Fitting an antibody Fv to iridovirus protein 029R

The site on uncharacterized protein 029R of Invertebrate iridescent virus 6 posed a mixed chemical problem. A binder had to cover a largely hydrophobic strand, satisfy its exposed backbone, and accommodate the charged side chains of a neighboring helix. All structures and outcomes here were computed, not measured.

Target sequence: MVERLGIAVEDRSPKLRKQAIRERFVLFKKNTERVEKYEYYAIRGQSIYINGRLSKLQSERYPKMIILLDIFCQPNPRNLFLRFKERIDGKSEWENNFTYAGNNIGCTKEMESDMIRIFNELDDEKRDV

Starting Fv: VH: QVQLQESGPGLVKPSETLSLTCTVSGFSINDFNWHWVRQAPGKGLEWLGVILFPTITHYNTPFTSRLTISVDTSKNQFSLKLSSVTAADTAVYYCARSYNLALDHWGQGTLVTVSS VL: EIVLTQSPDFQSVTPKEKVTITCRASQSAIIFLHWYQQKPDQSPKLLIKHATSLVSGIPSRFSGSGSGTDFTLTINSLEAEDAATYYCQQSYILPSTFGQGTKLEIK

Structure prediction before any mutation:
Amino acid sequence: MVERLGIAVEDRSPKLRKQAIRERFVLFKKNTERVEKYEYYAIRGQSIYINGRLSKLQSERYPKMIILLDIFCQPNPRNLFLRFKERIDGKSEWENNFTYAGNNIGCTKEMESDMIRIFNELDDEKRDV
Amino acid sequence: QVQLQESGPGLVKPSETLSLTCTVSGFSINDFNWHWVRQAPGKGLEWLGVILFPTITHYNTPFTSRLTISVDTSKNQFSLKLSSVTAADTAVYYCARSYNLALDHWGQGTLVTVSS
Amino acid sequence: EIVLTQSPDFQSVTPKEKVTITCRASQSAIIFLHWYQQKPDQSPKLLIKHATSLVSGIPSRFSGSGSGTDFTLTINSLEAEDAATYYCQQSYILPSTFGQGTKLEIK
């Protein structure tokens, strides 16, 4: 299975050691009073960068932001957001429900929990155990 | 393997400050988010707050004026201070780690009694 | 603040029976609902994360279901070691909150 999936093998490279620096992936809901075209935002990077960025975004733009994902990725060349896009591209019931602009994500209200579940499934497939 | 261990005085006098430290091993405190939860004897779990490394905190509403959570990176520790304690603050105090919003590792807990 | 109400508060059960514990949220937590087991004099242990995901190392007799406001923890074929108090917790809206707990005892 792992070899047939390619992605899973490459995603589990030697960077599983505890000493490897982890990148953090955070998805948040902007939760603005006036709904924006893209209600969700994904940030990737090291923890101190992420926390500083989130703090600034919360104080300046999104005081009611809600964190939906806070994942500490294995050191892995395939990023979680790219893997998400690949997972949904082959499924017509999902593909038409998501839009993107850079790190911004838009989806229908009905697909919010499915978006979160897909990200969590991808993390569980590659998580450090 | 992750290990979290609470330490601090088991007895605190009313009106004083309860101070606890959680020592983390197996992971850097620079990663993950760190919580305090308490449980009064015979009662349920009560979430106190979280620190997102290094300094961003969120506290449960009743504690916003009395609770401070902080990190000591050099010792790989995070701490709780709860000021102006009363008998109602008697509880077992747990430190915990969250990964992707779930509390996946907990310390063993330490009982703190507030009594004259 | 999201209030979580568990049912039942207490249940005495026979080994091998199926046990169902519910958690109702005062407003949607989407899937950000987690289940913990606490045995006497022990710290809580995460069983189910994100409503339905079984944590590695937890026996497969445990399962979770639900989303939004209604969530269920199921123990298929209860074992004696499952005597404990069970808590749900939401992590969608700060402050995070716990249900009041469900105590299971073995007959």

Numbering is sequential along each chain. Binder residues are marked HC (heavy chain) or LC (light chain), and unmarked residues are the target's.

At the start, HC Tyr99, HC Asn100 and HC Leu101 of CDR-H3 lay along the strand from Ile67 to Phe72. The light chain covered Ile66, Leu68 and, on the helix, Ile116, while CDR-H2 met Asn51. Each variant was built on and compared with the baseline, the best design so far.

Carrying HC Y99F, the Fv was predicted to be a far weaker binder. HC Tyr99 had rested against Ile71, Phe72 and Asp123, hydrogen bonding to Asp123 and the Phe72 backbone. Phenylalanine may have left a bulky ring beside the carboxylate with no hydroxyl to satisfy it, but the complex could not be modelled reliably enough to tell.

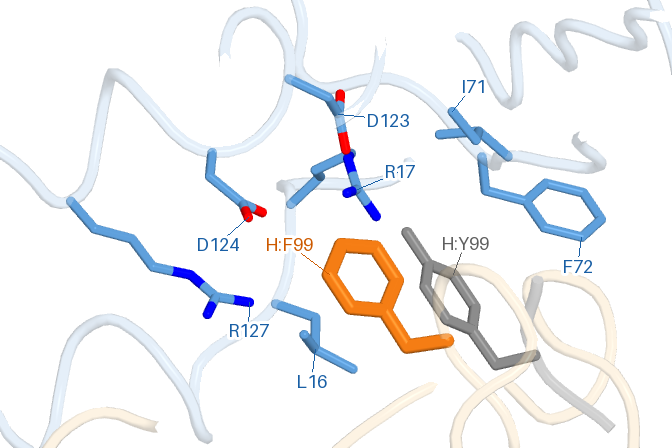
HC Y99F near Ile71, Phe72 and Asp123, with the old side chain gray, the new one orange and target residues blue. In every panel, a dashed line is a polar contact in that particular model; some don't hold up in repeat predictions, and the text doesn't count them.

When LC T52W was introduced, the modelled complex was about as tight as before. LC Thr52, in CDR-L2, had no steady partner, whereas the indole reached Arg117 and Glu121. Covering such flexible, charged side chains apparently earned little, and threonine stayed.

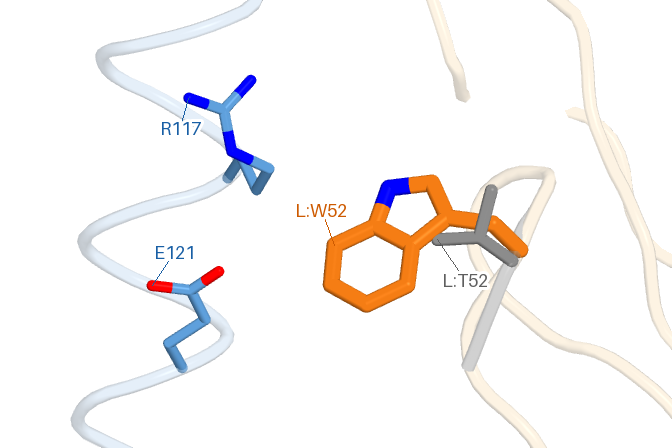
LC T52W with Arg117 and Glu121.

In predicted binding, LC I30S was neither a gain nor a loss. The CDR-L1 isoleucine had leaned on Ser113, while serine only grazed Glu112, Ser113 and Ile116. That packing therefore seemed dispensable, and the baseline stood.

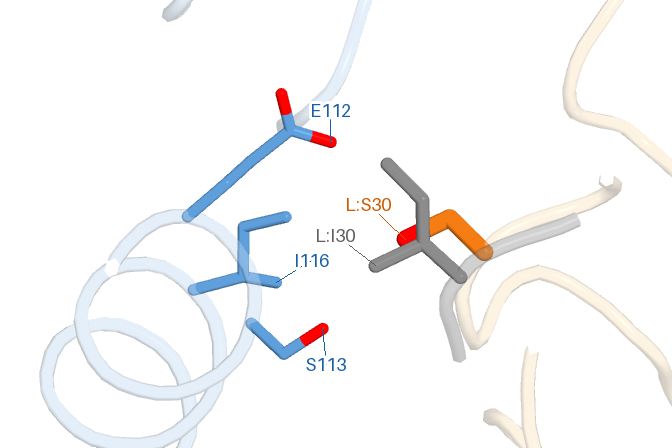
LC I30S beside Glu112, Ser113 and Ile116.

Following LC I30L and LC I93L together, computed binding was enhanced, and both entered the baseline. LC Leu30 gave up the packing on Ser113 and only brushed Leu68, Glu112 and Ile116. In CDR-L3, LC Leu93 reached Ile66, where isoleucine had made no lasting contact. Better cover of the hydrophobic strand was a plausible cause, although neither edit was tested alone.

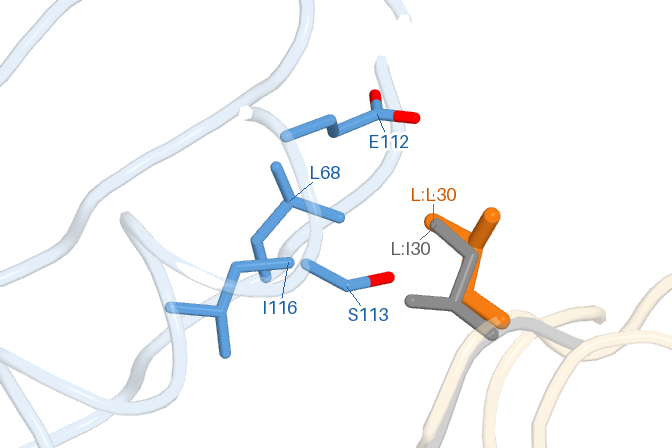
LC I30L with Leu68, Glu112, Ser113 and Ile116.

The HC Y99R variant was classed as strongly reducing predicted affinity and was dropped. Arginine might have paired with Asp123, but the tyrosine in this baseline also lay against Arg127. Repulsion there was conceivable, though no dependable binding geometry emerged to support the idea.

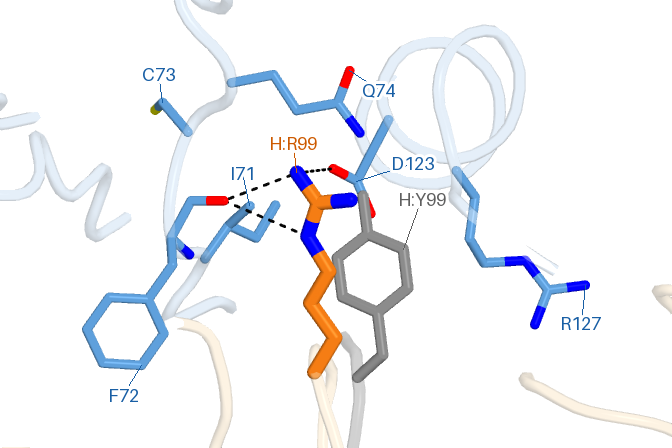
HC Y99R near Phe72, Asp123 and Arg127, with the old binder laid onto the new pose.

Against the baseline, LC I31F with LC T52S was predicted to bind far more weakly. LC Ile31 had nestled against Ile116 and Arg117, while LC Thr52 only skimmed Arg117. The variant could not be placed with confidence. I suspected that a rigid ring fitted poorly against the helix, but the two edits could not be separated.

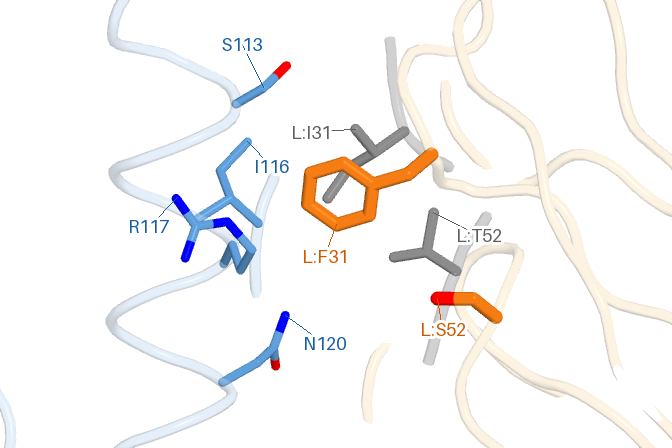
LC I31F and LC T52S with Ser113, Ile116, Arg117 and Asn120.

With LC F32H, the Fv was predicted to be a stronger binder, and the edit was kept. The CDR-L1 phenylalanine had contacted Leu68 and Ile116. Histidine still packed against Leu68 and added a hydrogen bond to its backbone, so the benefit probably came from a ring that could both cover the strand and satisfy a polar group on it. Elsewhere, HC Asp31 gained a salt bridge to Arg22, and LC Tyr92 regained contact with Leu68.

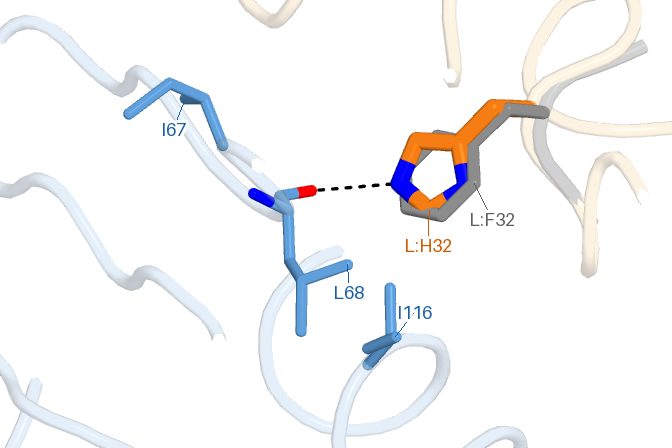
LC F32H with Ile67, Leu68 and Ile116.

When LC Y92M was introduced, the modelled complex was weaker. The CDR-L3 tyrosine had spanned Ile66 and Leu68, but methionine held only Ile66, suggesting that a broad ring covered this patch better than a flexible chain. The Arg22 salt bridge and a hydrogen bond from LC His50 to Asn120 also disappeared.

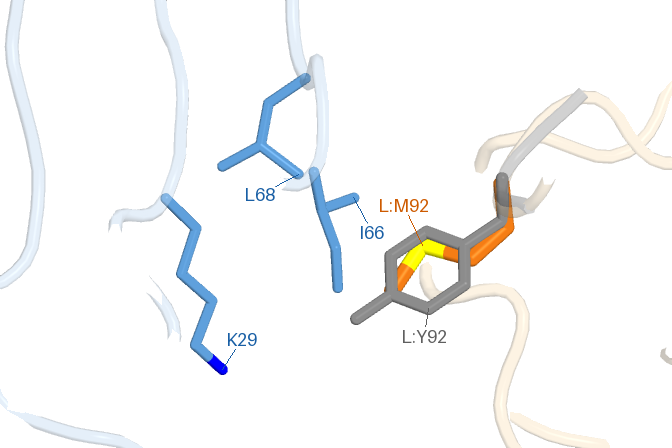
LC Y92M with Lys29, Ile66 and Leu68.

In terms of computed binding, HC F27W was no real advance or setback. The CDR-H1 phenylalanine had scarcely reached Arg22, whereas tryptophan packed against Glu10 and hydrogen bonded to it. HC Asp31 meanwhile lost its salt bridge and its contact with Phe72, perhaps cancelling the gain, and the edit was left behind.

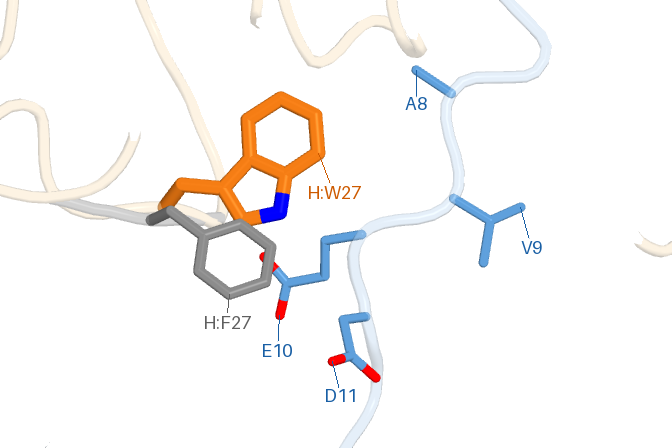
HC F27W near Ala8, Val9, Glu10 and Asp11, with the old binder laid onto the new pose.

Following HC N30Y and LC I31W, predicted binding was reduced. HC Tyr30 made a backbone hydrogen bond to Ser47, which asparagine had hardly touched. LC Trp31 kept the isoleucine's contacts with Ile116 and Arg117 and added hydrogen bonding to Ser113. However, HC Leu101 came off Leu68 and LC His50 lost its bond to Asn120, so accommodating the larger rings may have cost more central contacts.

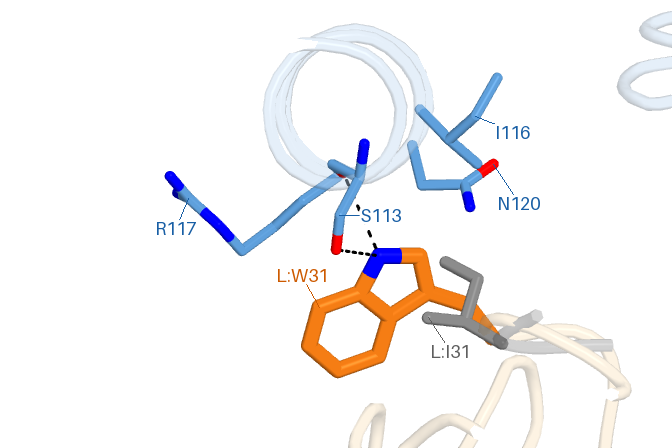
LC I31W beside Ser113, Ile116, Arg117 and Asn120.

The HC L52I variant was computed to be affinity-neutral and was not kept. Leucine at this CDR-H2 position had only grazed Asn51, and its isomer touched Arg24 and Asn51 just as lightly, so little seemed to be at stake.

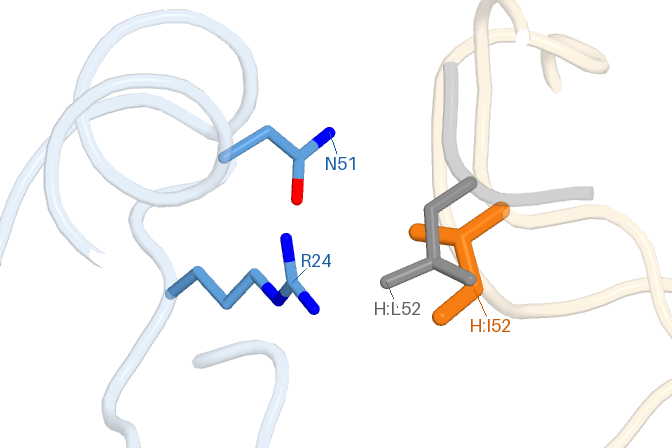
HC L52I with Arg24 and Asn51.

Compared with the baseline, LC L30E gave weaker predicted binding. Leucine had by now settled against Glu112 and Ile116. Glutamate hydrogen bonded to Ser113 but brought its negative charge close to Glu112. Since serine had been tolerated here earlier, repulsion was a likelier explanation than polarity alone.

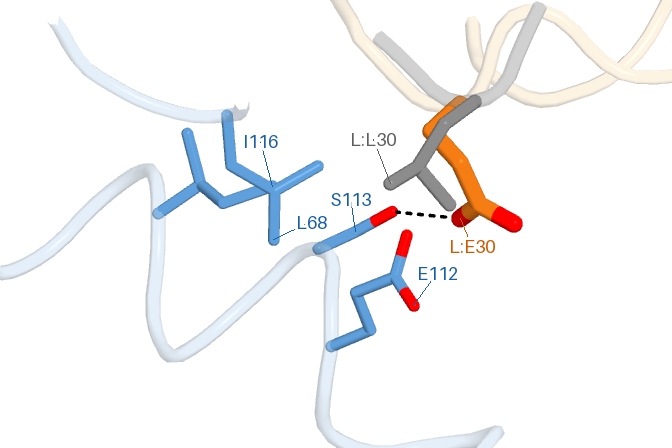
LC L30E with Glu112, Ser113 and Ile116.

Carrying LC I31Q, the Fv was expected to bind much like the baseline, which was retained. Glutamine preserved the packing on Ile116 and Arg117 and hydrogen bonded to the backbone of Ser113 and Arg117. Those bonds may merely have repaid the cost of desolvating the amide and of losing the Arg22 salt bridge.

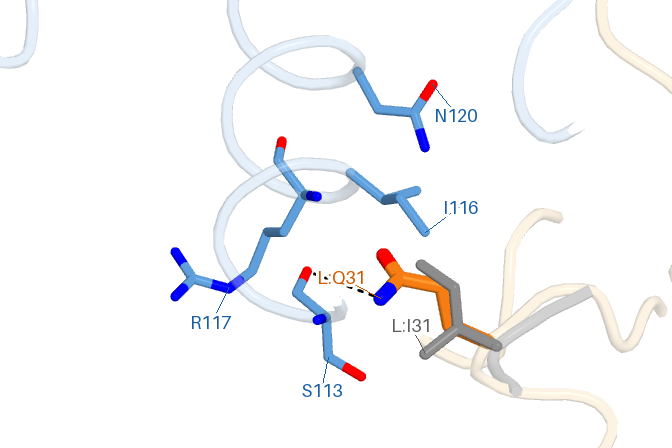
LC I31Q with Ser113, Ile116 and Arg117.

When LC L94Q was introduced, the modelled complex was slightly tighter, and this became the baseline. Neither residue at this CDR-L3 position made steady contact with the target, so any effect was presumably indirect. Across the interface, HC Leu52 and HC Phe53 gained backbone hydrogen bonds to Asn51 and Arg24, respectively, while HC Asp31 and HC Phe32 eased off Phe72.

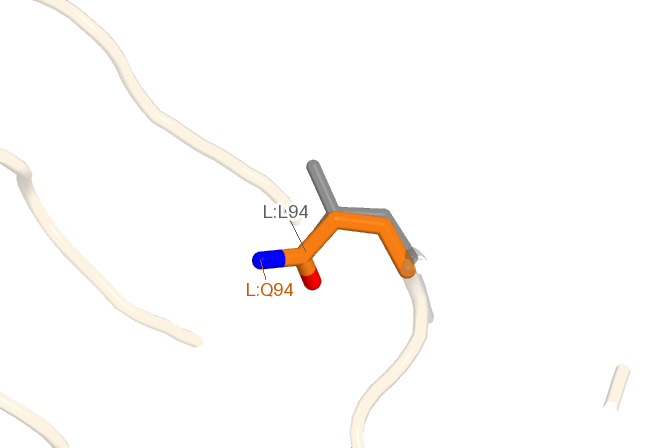
LC L94Q, with no target residue close enough to be drawn.

For predicted binding, HC T55V with HC Y99A was neither a gain nor a loss, and the pair was not adopted. Valine gave up the threonine's hydrogen bond to Asn51. Alanine lost the tyrosine's packing and hydrogen bonds and only skimmed Asp70 and Phe72. HC Phe32 gained contact with Arg22 and Phe72, but the contacts did not explain why so large a deletion was tolerated when phenylalanine and arginine had fared so badly.

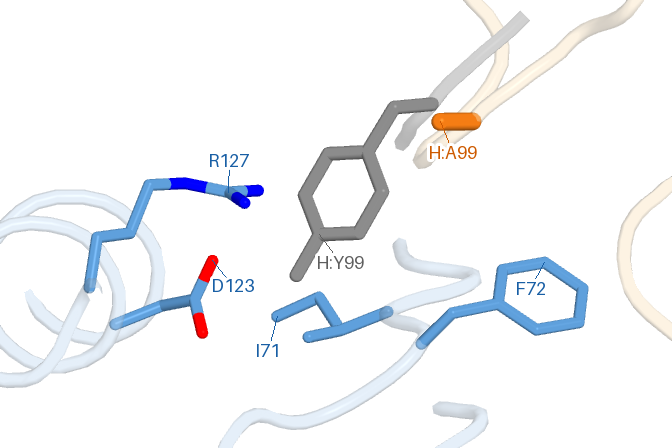
HC Y99A with Ile71, Phe72, Asp123 and Arg127.

The HC F32W variant was classed as neutral for predicted affinity and set aside. The larger CDR-H1 ring turned a glancing contact with Phe72 into proper packing. Possibly offsetting this, HC Asp31 came near the like-charged Asp11, and the newly gained CDR-H2 backbone bonds were lost.

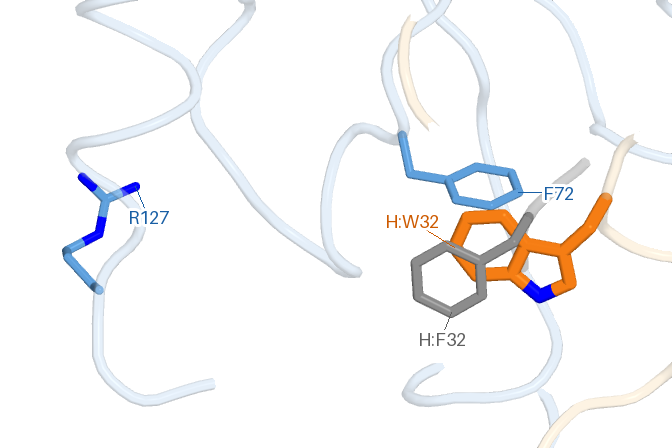
HC F32W with Phe72 and Arg127.

Set against the baseline, HC F53E was about equivalent in computed binding and was not carried forward. The backbone hydrogen bond to Asn51 survived, although the one to Arg24 did not. This position seemed to work through its main chain, which would explain its tolerance of so different a side chain.

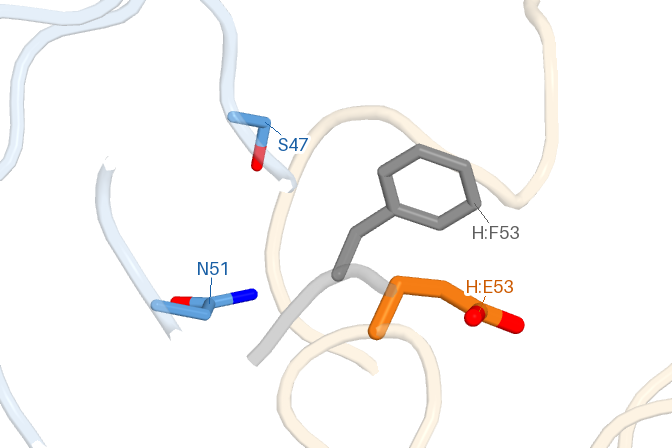
HC F53E with Ser47 and Asn51.

With HC D104W, the Fv was predicted to bind about as well as the baseline. The CDR-H3 aspartate had lain just within reach of Arg127, and tryptophan packed against both Arg127 and Val129. Contact with the target's presumably mobile tail seemed to buy little, the Arg22 salt bridge was lost, and aspartate stayed.

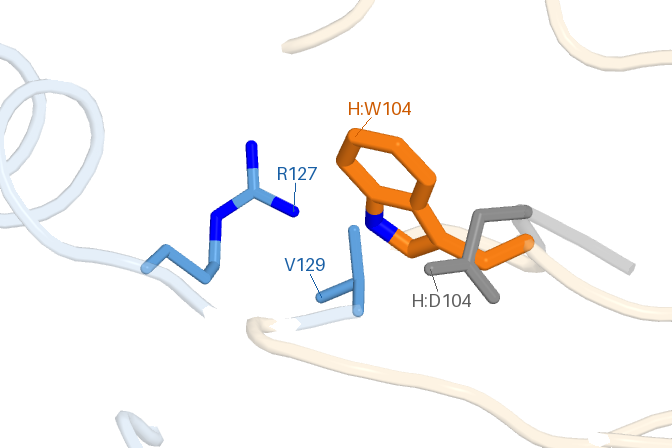
HC D104W with Arg127 and Val129.

The best design overall carried LC I30L, LC F32H, LC I93L and LC L94Q, with the heavy chain unchanged. It was predicted to bind far better than the starting Fv, through a confidently modelled interface.

Final Fv: VH: QVQLQESGPGLVKPSETLSLTCTVSGFSINDFNWHWVRQAPGKGLEWLGVILFPTITHYNTPFTSRLTISVDTSKNQFSLKLSSVTAADTAVYYCARSYNLALDHWGQGTLVTVSS VL: EIVLTQSPDFQSVTPKEKVTITCRASQSALIHLHWYQQKPDQSPKLLIKHATSLVSGIPSRFSGSGSGTDFTLTINSLEAEDAATYYCQQSYLQPSTFGQGTKLEIK

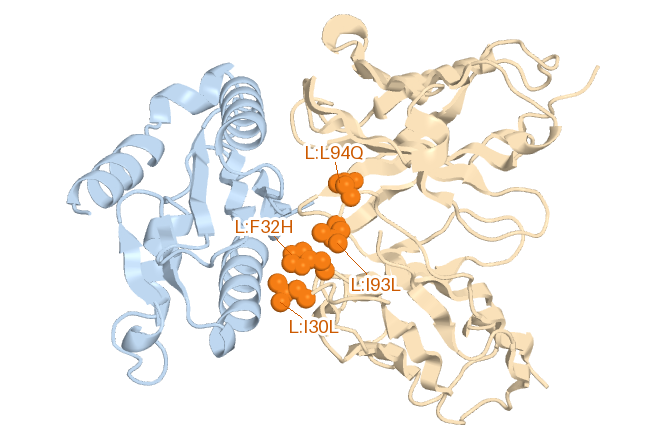
The whole final complex, with the target pale blue, the binder pale orange and the side chains that differ from the start as orange spheres.

Taken together, the predictions favored a binder that covered the strand from Ile66 to Phe72 and hydrogen bonded to its backbone. In the light chain, that meant a polar ring at Leu68 (LC His32), a broad aromatic across Ile66 and Leu68 (LC Tyr92), and probably an aliphatic side chain on Ile66 (LC Leu93). HC Asn33 and HC Asn100 at Asp70, HC Leu101 on Leu68 and LC Lys49 at Asp124 also carried the modelled interface but were never varied. Tyrosine was the safest choice at HC position 99, although alanine was tolerated alongside HC T55V.

Along the helix, the predictions favored uncharged, nonaromatic side chains at LC positions 30 and 31. They argued against a negative charge beside Glu112, against phenylalanine or arginine at HC position 99 and, on the evidence of paired edits only, against large rings at LC position 31. Tryptophans around the rim added contacts without improving predicted binding.